Nanobody binding to a Runella slithyformis helix-turn-helix domain protein

The starting design is a 119-residue nanobody that sits against the helices of a helix-turn-helix domain protein from Runella slithyformis. All structures and binding effects here come from computer prediction, not measurement.

Target: MEDLSIKVRKLREVYGYSQESVAYQMGISQAAYSKKERGKTRFTFTCIETLAKVYELSFMELVSLSTQTLLIRAIEANKFDAAA

Starting design: QVKLQESGGGLVQPGESLTLSCAVSVRISSILLMGWYRQAPGKQREMVASIFGDRPLDYLDSVKGRFTVSRDNTKNTVKLQMNSLKPEDTAIYYCNAVDIEDYYADNYWGQGTQVTVSS

Here is the predicted structure of the unmutated complex.
């Protein structure tokens, strides 16, 4: 069992995104997004689908891969993009 | 506890087909998200195909048009039809099921089944 609220928060932090930026991409208010990161509201299918797109993941990858795996991949993607 | 059992792997020649099956220990209708990953030696596990209910969601680009994921509620299985197999499809294939409740995702993985495409 893995906490989706913690996973999405850590992904946002590694990408350097603000809560407002992610909320905008999801089409919800920053306050509504903040509640999801604090574990106060449920993750609907549409919410997960939209979050997956923010991080260029499939729906399946966002929910099935461990937080550690996703963070390592995000760091490696940034490293690859930074390296010319 | 949800348990997953893969079957249908084996050794085939390029261009041949295989069907993988994943048997589920609970009623498959109670788990909406399922799919297949694969892992070749020395490589990261990669998502191959996913299905939500009876609707396929995503396929790995390199398998699109060759692989088809489906759900058989009668046999309580998820299947992966693999056509036009290539040596680069050689890997251990893992079934995955995800039960999403409120704020949590429960992941279940099978033991894997080996698919080898010889040259």
């Amino acid at each position: 069992m893995e906490d989706l609220s913690i996973k999405v928060r850590k992904l946002r932090e590694v990408y350097g995104y603000s809560q407002e930026s992610v909320a905008y991409q999801m089409g919800i208010s920053q306050a509504a997004y903040s509640k999801k990161e604090r574990g106060k509201t449920r993750f609907t299918f549409t919410c997960i689908e939209t979050l997956a797109k923010v991080y260029e993941l499939s729906f399946m990858e966002l929910v099935s891969l461990s937080t550690q795996t996703l963070l390592i991949r995000a760091i490696e993607a940034n490293k690859f993009d930074a390296a010319a | 506890q949800v348990k997953l059992q893969e079957s249908g792997g084996g050794l085939v020649q390029p261009g041949e087909s295989l069907t993988l099956s994943c048997a589920v220990s609970v009623r498959i209708s109670s788990i909406l998200l399922m799919g297949w990953y694969r892992q070749a030696p020395g490589k990261q596990r990669e998502m191959v195909a996913s299905i939500f209910g009876d609707r396929p969601l995503d396929y790995l680009d390199s398998v699109k048009g060759r692989f088809t994921v489906s759900r058989d509620n009668t046999k309580n299985t998820v299947k992966l039809q693999m056509n036009s197999l290539k040596p680069e499809d050689t890997a251990i294939y893992y079934c995955n099921a995800v039960d999403i409740e409120d704020y949590y995702a429960d992941n279940y993985w099978g033991q894997g089944t080996q698919v080898t495409v010889s040259s």

Numbering is sequential along each chain, not by an antibody scheme. The binder's L33, Y37, M47, S50, N96 and V98 surround target M60, while CDR2 meets target F45, S58 and F59. CDR3 makes backbone hydrogen bonds to target E2, L4 and F43, and framework Q44 and R45 reach target R73. Each variant is made from the best design so far, called the reference, and compared with it.

1. A105L changes a CDR3 alanine that packs against target L4 and shares a backbone hydrogen bond with E2. The prediction is a much better binder. Leucine keeps both contacts and also reaches target V63, so its longer nonpolar side chain probably fills space that alanine leaves open. This variant becomes the reference.

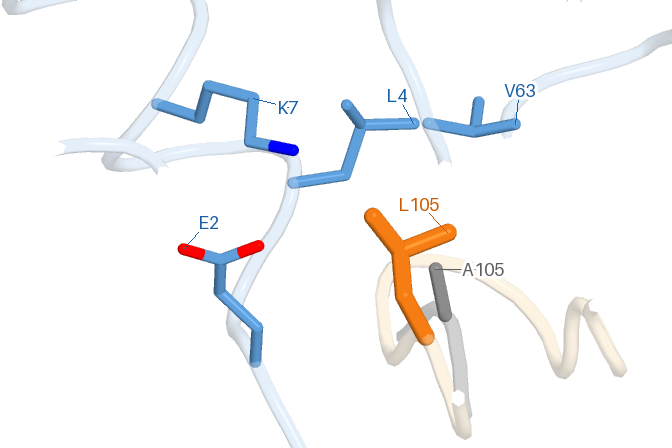
A105L beside target E2, L4, K7 and V63, with the old side chain gray, the new one orange and target residues blue. Only one of the repeated predictions is pictured each time, with dashes for its possible hydrogen bonds; the text goes by what most predictions agree on, which may be fewer bonds.

2. L33I/N96H changes a CDR1 leucine lying on target F59 and M60 and a CDR3 asparagine on M60. The variant is predicted to associate far less readily than the reference. I33 keeps its partners, but H96 only grazes target M60 and S64, and framework contacts with target L65 and R73 disappear despite a new salt bridge from binder R55 to target E49. Histidine's ring may fit poorly beside M60, though isoleucine could also contribute. Neither change is kept.

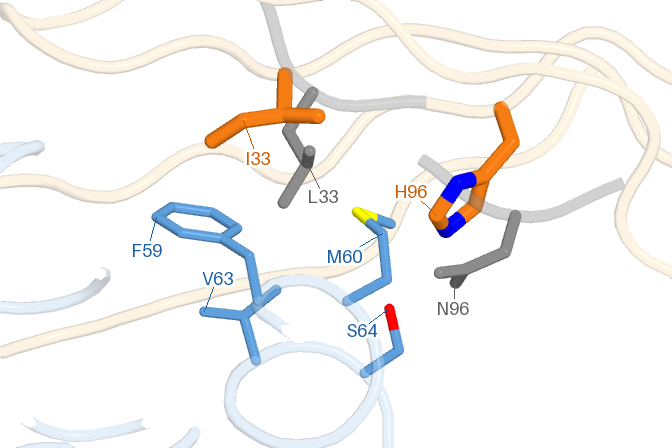
L33I/N96H with target F59, M60, V63 and S64.

3. F52M/D58F changes two CDR2 residues, which rest on target F45 and S58 respectively. In the model it falls far short of the reference, with no reliable placement on the target. Losing the ring against F45 or putting a bulky hydrophobe beside a polar serine could be responsible. The reference stands.

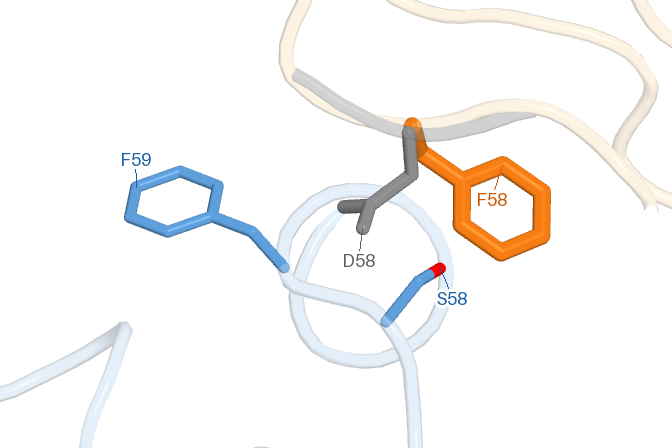
D58F near target S58 and F59, with the designs superposed.

4. L33V/F52Y changes the binder's contacts with target F59 and M60 (L33) and F45 (F52). Carrying this pair, the binder is improved in predicted binding. Both new residues keep the old partners. Binder I31 now reaches target F45 and R55 forms a salt bridge with target E49, while a few contacts elsewhere lapse. A smaller hydrophobe next to a retained aromatic ring may let the loops settle better, but neither change is tested alone. Both are carried forward.

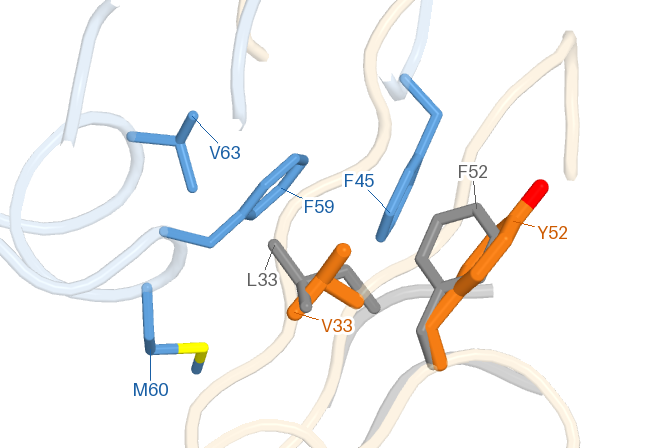
L33V/F52Y with target F45, F59, M60 and V63.

5. V33T/Y52P revisits those positions, where valine touches target F59 and M60 and tyrosine touches F45. Bearing these substitutions, the binder is expected to bind far less strongly, and its position on the target is uncertain. Threonine brings a hydroxyl to a nonpolar patch, while proline removes the ring and constrains the backbone. Either could be costly, and both are discarded.

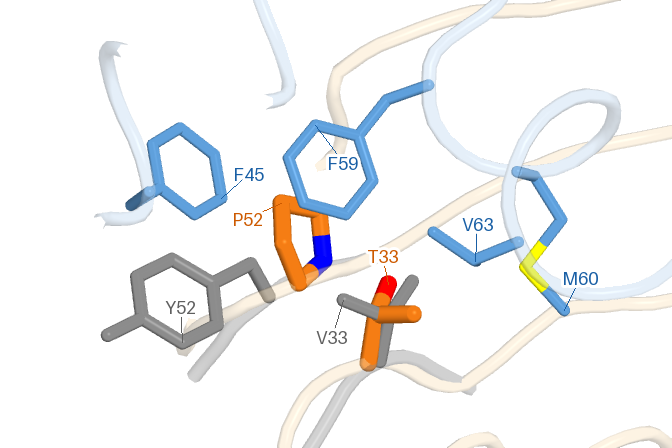
V33T/Y52P near target F45, F59, M60 and V63, with the designs superposed.

6. S50L/Y103I changes a CDR2 serine against target M60 and a CDR3 tyrosine that touches target D3, G39 and F43 and bonds to L4 backbone to backbone. The prediction is a much worse binder, with no dependable pose. Leucine may crowd M60, or the branched isoleucine may disturb the backbone pairing. The reference stays.

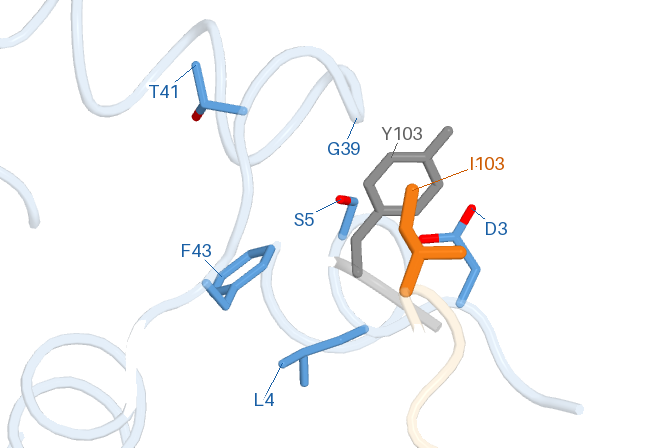
Y103I near target D3, L4, G39 and F43, with the designs superposed.

7. D58L/L105A replaces the aspartate on target S58 and the leucine on target E2, L4 and V63. The variant is modelled as associating much less readily, and no convincing complex emerges. Restoring alanine presumably gives up the advantage seen in variant 1, and L58 may add to the loss. The pair is dropped.

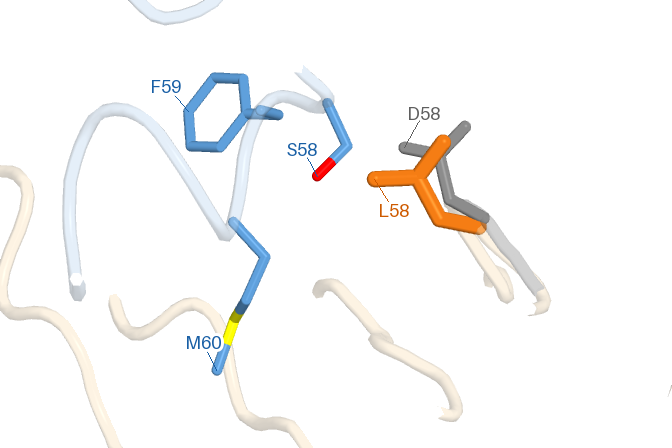
D58L near target S58, F59 and M60, with the designs superposed.

8. N96T changes only the asparagine against target M60. This binder underperforms the reference in predicted binding. Threonine still touches M60, and the one lost contact lies elsewhere, between binder Y103 and target D3, so the contacts explain little. Asparagine's unbranched amide may suit this spot better, which would also fit variant 2. N96 stays.

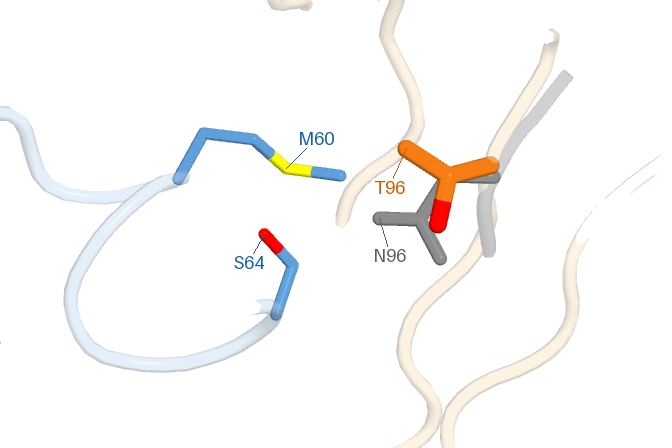
N96T with target M60 and S64.

9. D102F/L105N changes an aspartate that touches target R42 and pairs with the F43 backbone, along with the leucine on target E2, L4 and V63. With these changes, predicted binding is impaired. F102 finds no lasting partner, N105 touches only L4, and binder Y103 loses its backbone bond to L4. CDR3 appears to loosen, plausibly from lost charge complementarity with R42, lost nonpolar packing on V63, or both. Neither change is adopted.

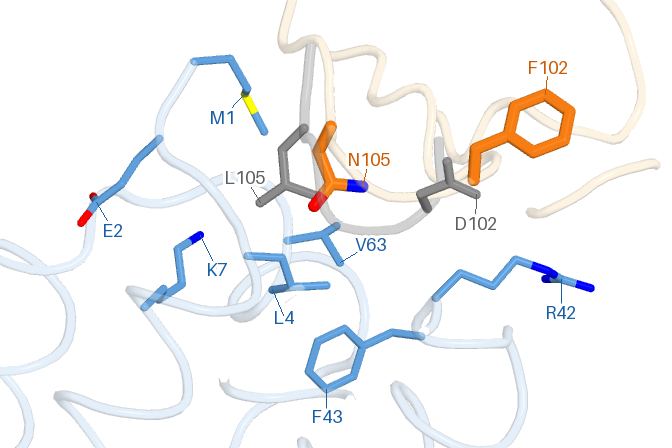
D102F/L105N with target E2, L4, R42, F43 and V63.

10. R55N/V98Y replaces the arginine paired with target E49 and a CDR3 valine on target V63 and S64. The binder is predicted to bind far less strongly, and the model cannot place it with confidence. Asparagine cannot form the salt bridge, and tyrosine may be too large to lie against the helix. The reference is unchanged.

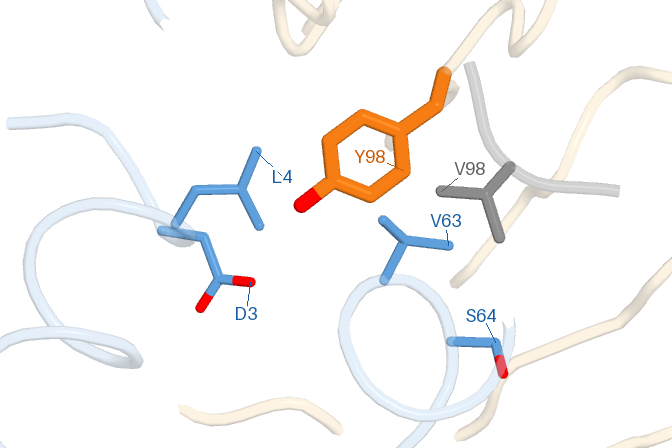
V98Y with target D3, L4, V63 and S64.

11. L57N/Y103N changes a CDR2 leucine on target F45 and F59, and the tyrosine that contacts target D3, G39, F43 and the L4 backbone. The prediction is a better binder. N103 keeps the L4 bond, packs against target R42 and F43, and adds hydrogen bonds to the backbone of T41 and F43. N57 makes no steady contact, but binder L32 and Y52 now reach target F59. A compact amide probably suits the exposed backbone of the target's loop, although its effect cannot be separated from that of N57. This variant becomes the reference.

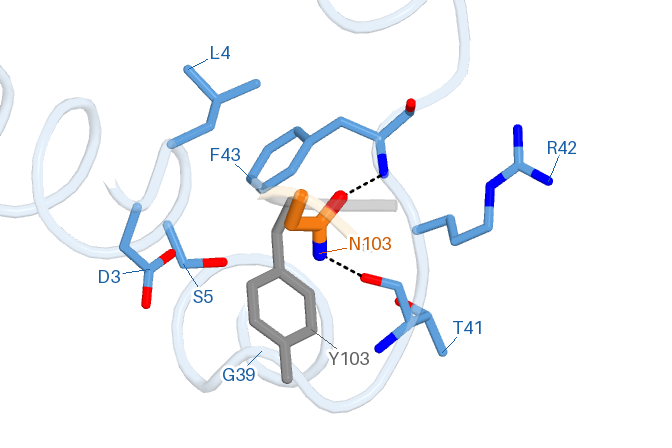
Y103N with target L4, T41, R42 and F43.

12. L32F/Y104R changes a CDR1 leucine on target F45 and F59 and a CDR3 tyrosine on target M1 and D3. The variant is expected to associate about as readily as the reference. F32 keeps both aromatic partners, R104 keeps only M1, and binder Y52 and I100 pick up contacts. Both sites may be tolerant, or a gain may offset a loss. The reference is retained.

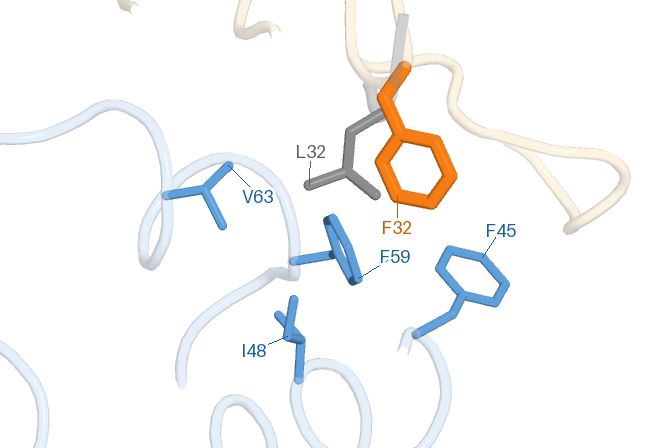
L32F with target F45, I48, F59 and V63.

13. G53F/V98T changes a CDR2 glycine that brushes target F45 and the valine on target V63 and S64. This binder roughly matches the reference in the model. F53 has no consistent partner, while T98 keeps valine's contacts, probably because the two are similar in size and shape. Binder N107 shifts its hydrogen bond from the backbone of target S64 to that of V63. The pair is not carried forward.

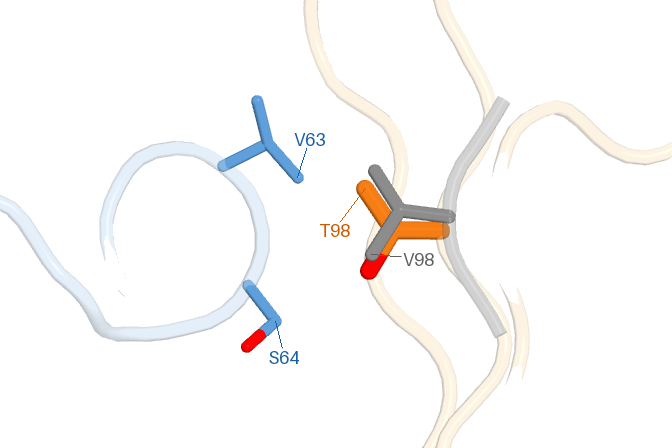
V98T with target V63 and S64.

14. D58K/L105M changes the aspartate, now only lightly touching target S58 and F59, and the leucine that packs on target L4 and V63 and bonds to the E2 backbone. Carrying both, the binder is impaired in predicted binding. K58 has no stable contact, whereas M105 keeps leucine's contacts and adds packing on target E2 and K7. The contacts do not explain the decline, which could reflect the charge reversal or methionine's flexibility. The reference stays.

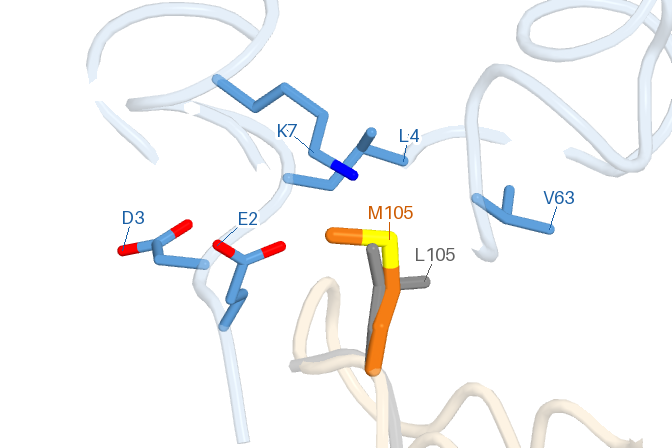
L105M with target E2, L4, K7 and V63.

15. D58L/N103D changes that same aspartate near target S58 and F59, and the asparagine bonded to the backbone of target L4, T41 and F43. Predicted binding is much weaker, and the binder adopts a different pose. L58 now lies on target M60 and E61, and D103 pairs with the F45 backbone. Aspartate lacks asparagine's side-chain hydrogen bond donor, which may undo the loop contacts, but L58 could also drive the shift. Both are set aside.

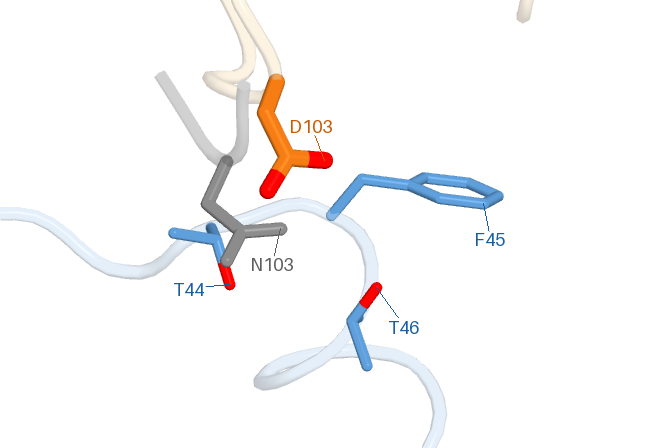
N103D near target T44, F45 and T46, with the designs superposed.

16. G35E/Y104W changes a CDR1 glycine that just reaches target M60 and the tyrosine on target M1 and D3. The prediction is a much worse binder with no well-defined position. Glutamate may force bulk and charge into the tight space around M60, although a cost from tryptophan cannot be excluded. Neither is kept.

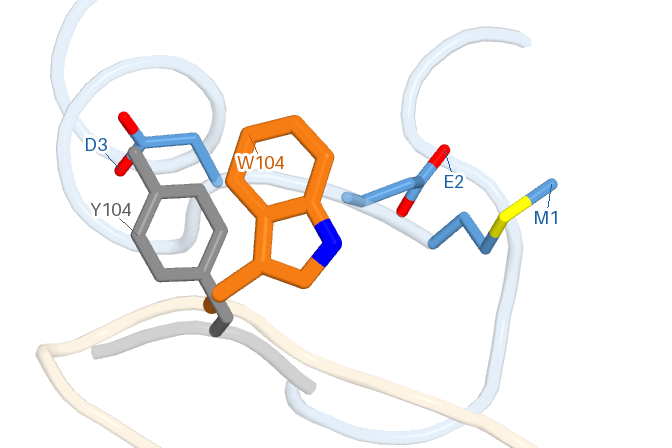
Y104W with target M1, E2 and D3.

17. D58I changes only the aspartate that skims target S58 and F59. The variant is predicted to associate far less readily. The binder sits differently, with I58 against target M60. Here the loss belongs to position 58 alone, and every earlier variant replacing D58 also fares worse. Its sparse contacts do not explain this, but the aspartate may help set the binder's shape or orientation. D58 stays.

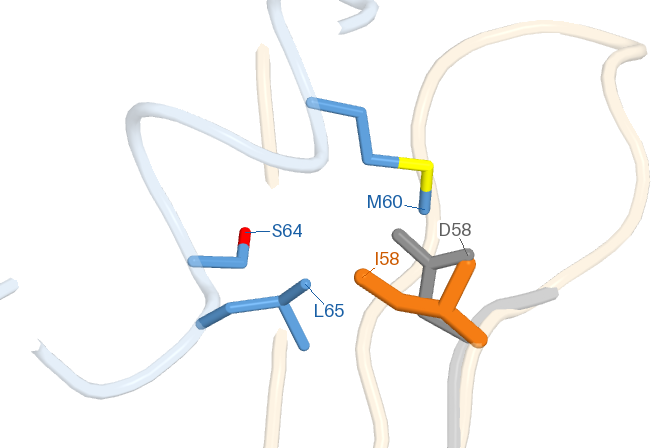
D58I near target M60, S64 and L65, with the designs superposed.

The best design overall is variant 11, which carries L33V/F52Y/L57N/Y103N/A105L. It has a confidently modelled interface and is predicted to bind far better than the starting design.

Final design: QVKLQESGGGLVQPGESLTLSCAVSVRISSILVMGWYRQAPGKQREMVASIYGDRPNDYLDSVKGRFTVSRDNTKNTVKLQMNSLKPEDTAIYYCNAVDIEDNYLDNYWGQGTQVTVSS

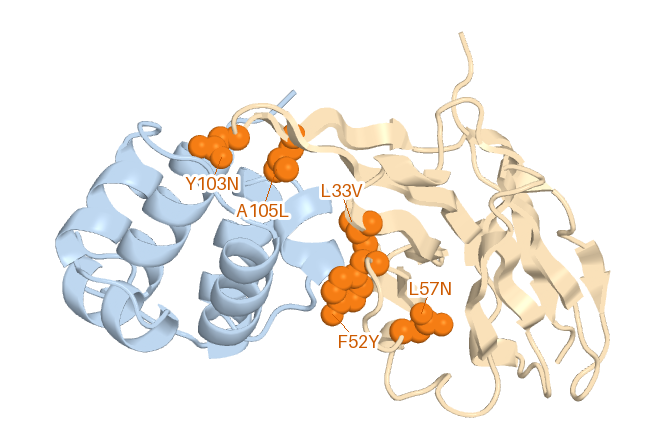
The final complex, with the target pale blue, the binder pale orange and side chains that differ from the start as orange spheres.

The predictions favor a binder that covers the target's nonpolar F45, F59, M60 and V63 and hydrogen-bonds to the backbone near its N-terminus and in the T41 to F43 loop. On the binder, the clearest preference is leucine at 105, spanning target L4 and V63. Valine at 33 and tyrosine at 52 suit the patch as a pair, with a hydrophobe at 32 beside them. Asparagine at 103 supplies the loop hydrogen bonds, though it is favored only in combination with N57. Binder R55 complements target E49, while Y37, M47 and R45 hold target S64, M60 and R73.

Single changes support keeping N96 and D58, even though D58 makes little contact. Evidence from paired changes suggests keeping binder positions 35, 50 and 98 small, and avoiding proline at 52, a negative charge at 103 and a small or polar residue at 105. Extra contacts alone are a poor guide to predicted binding at this site.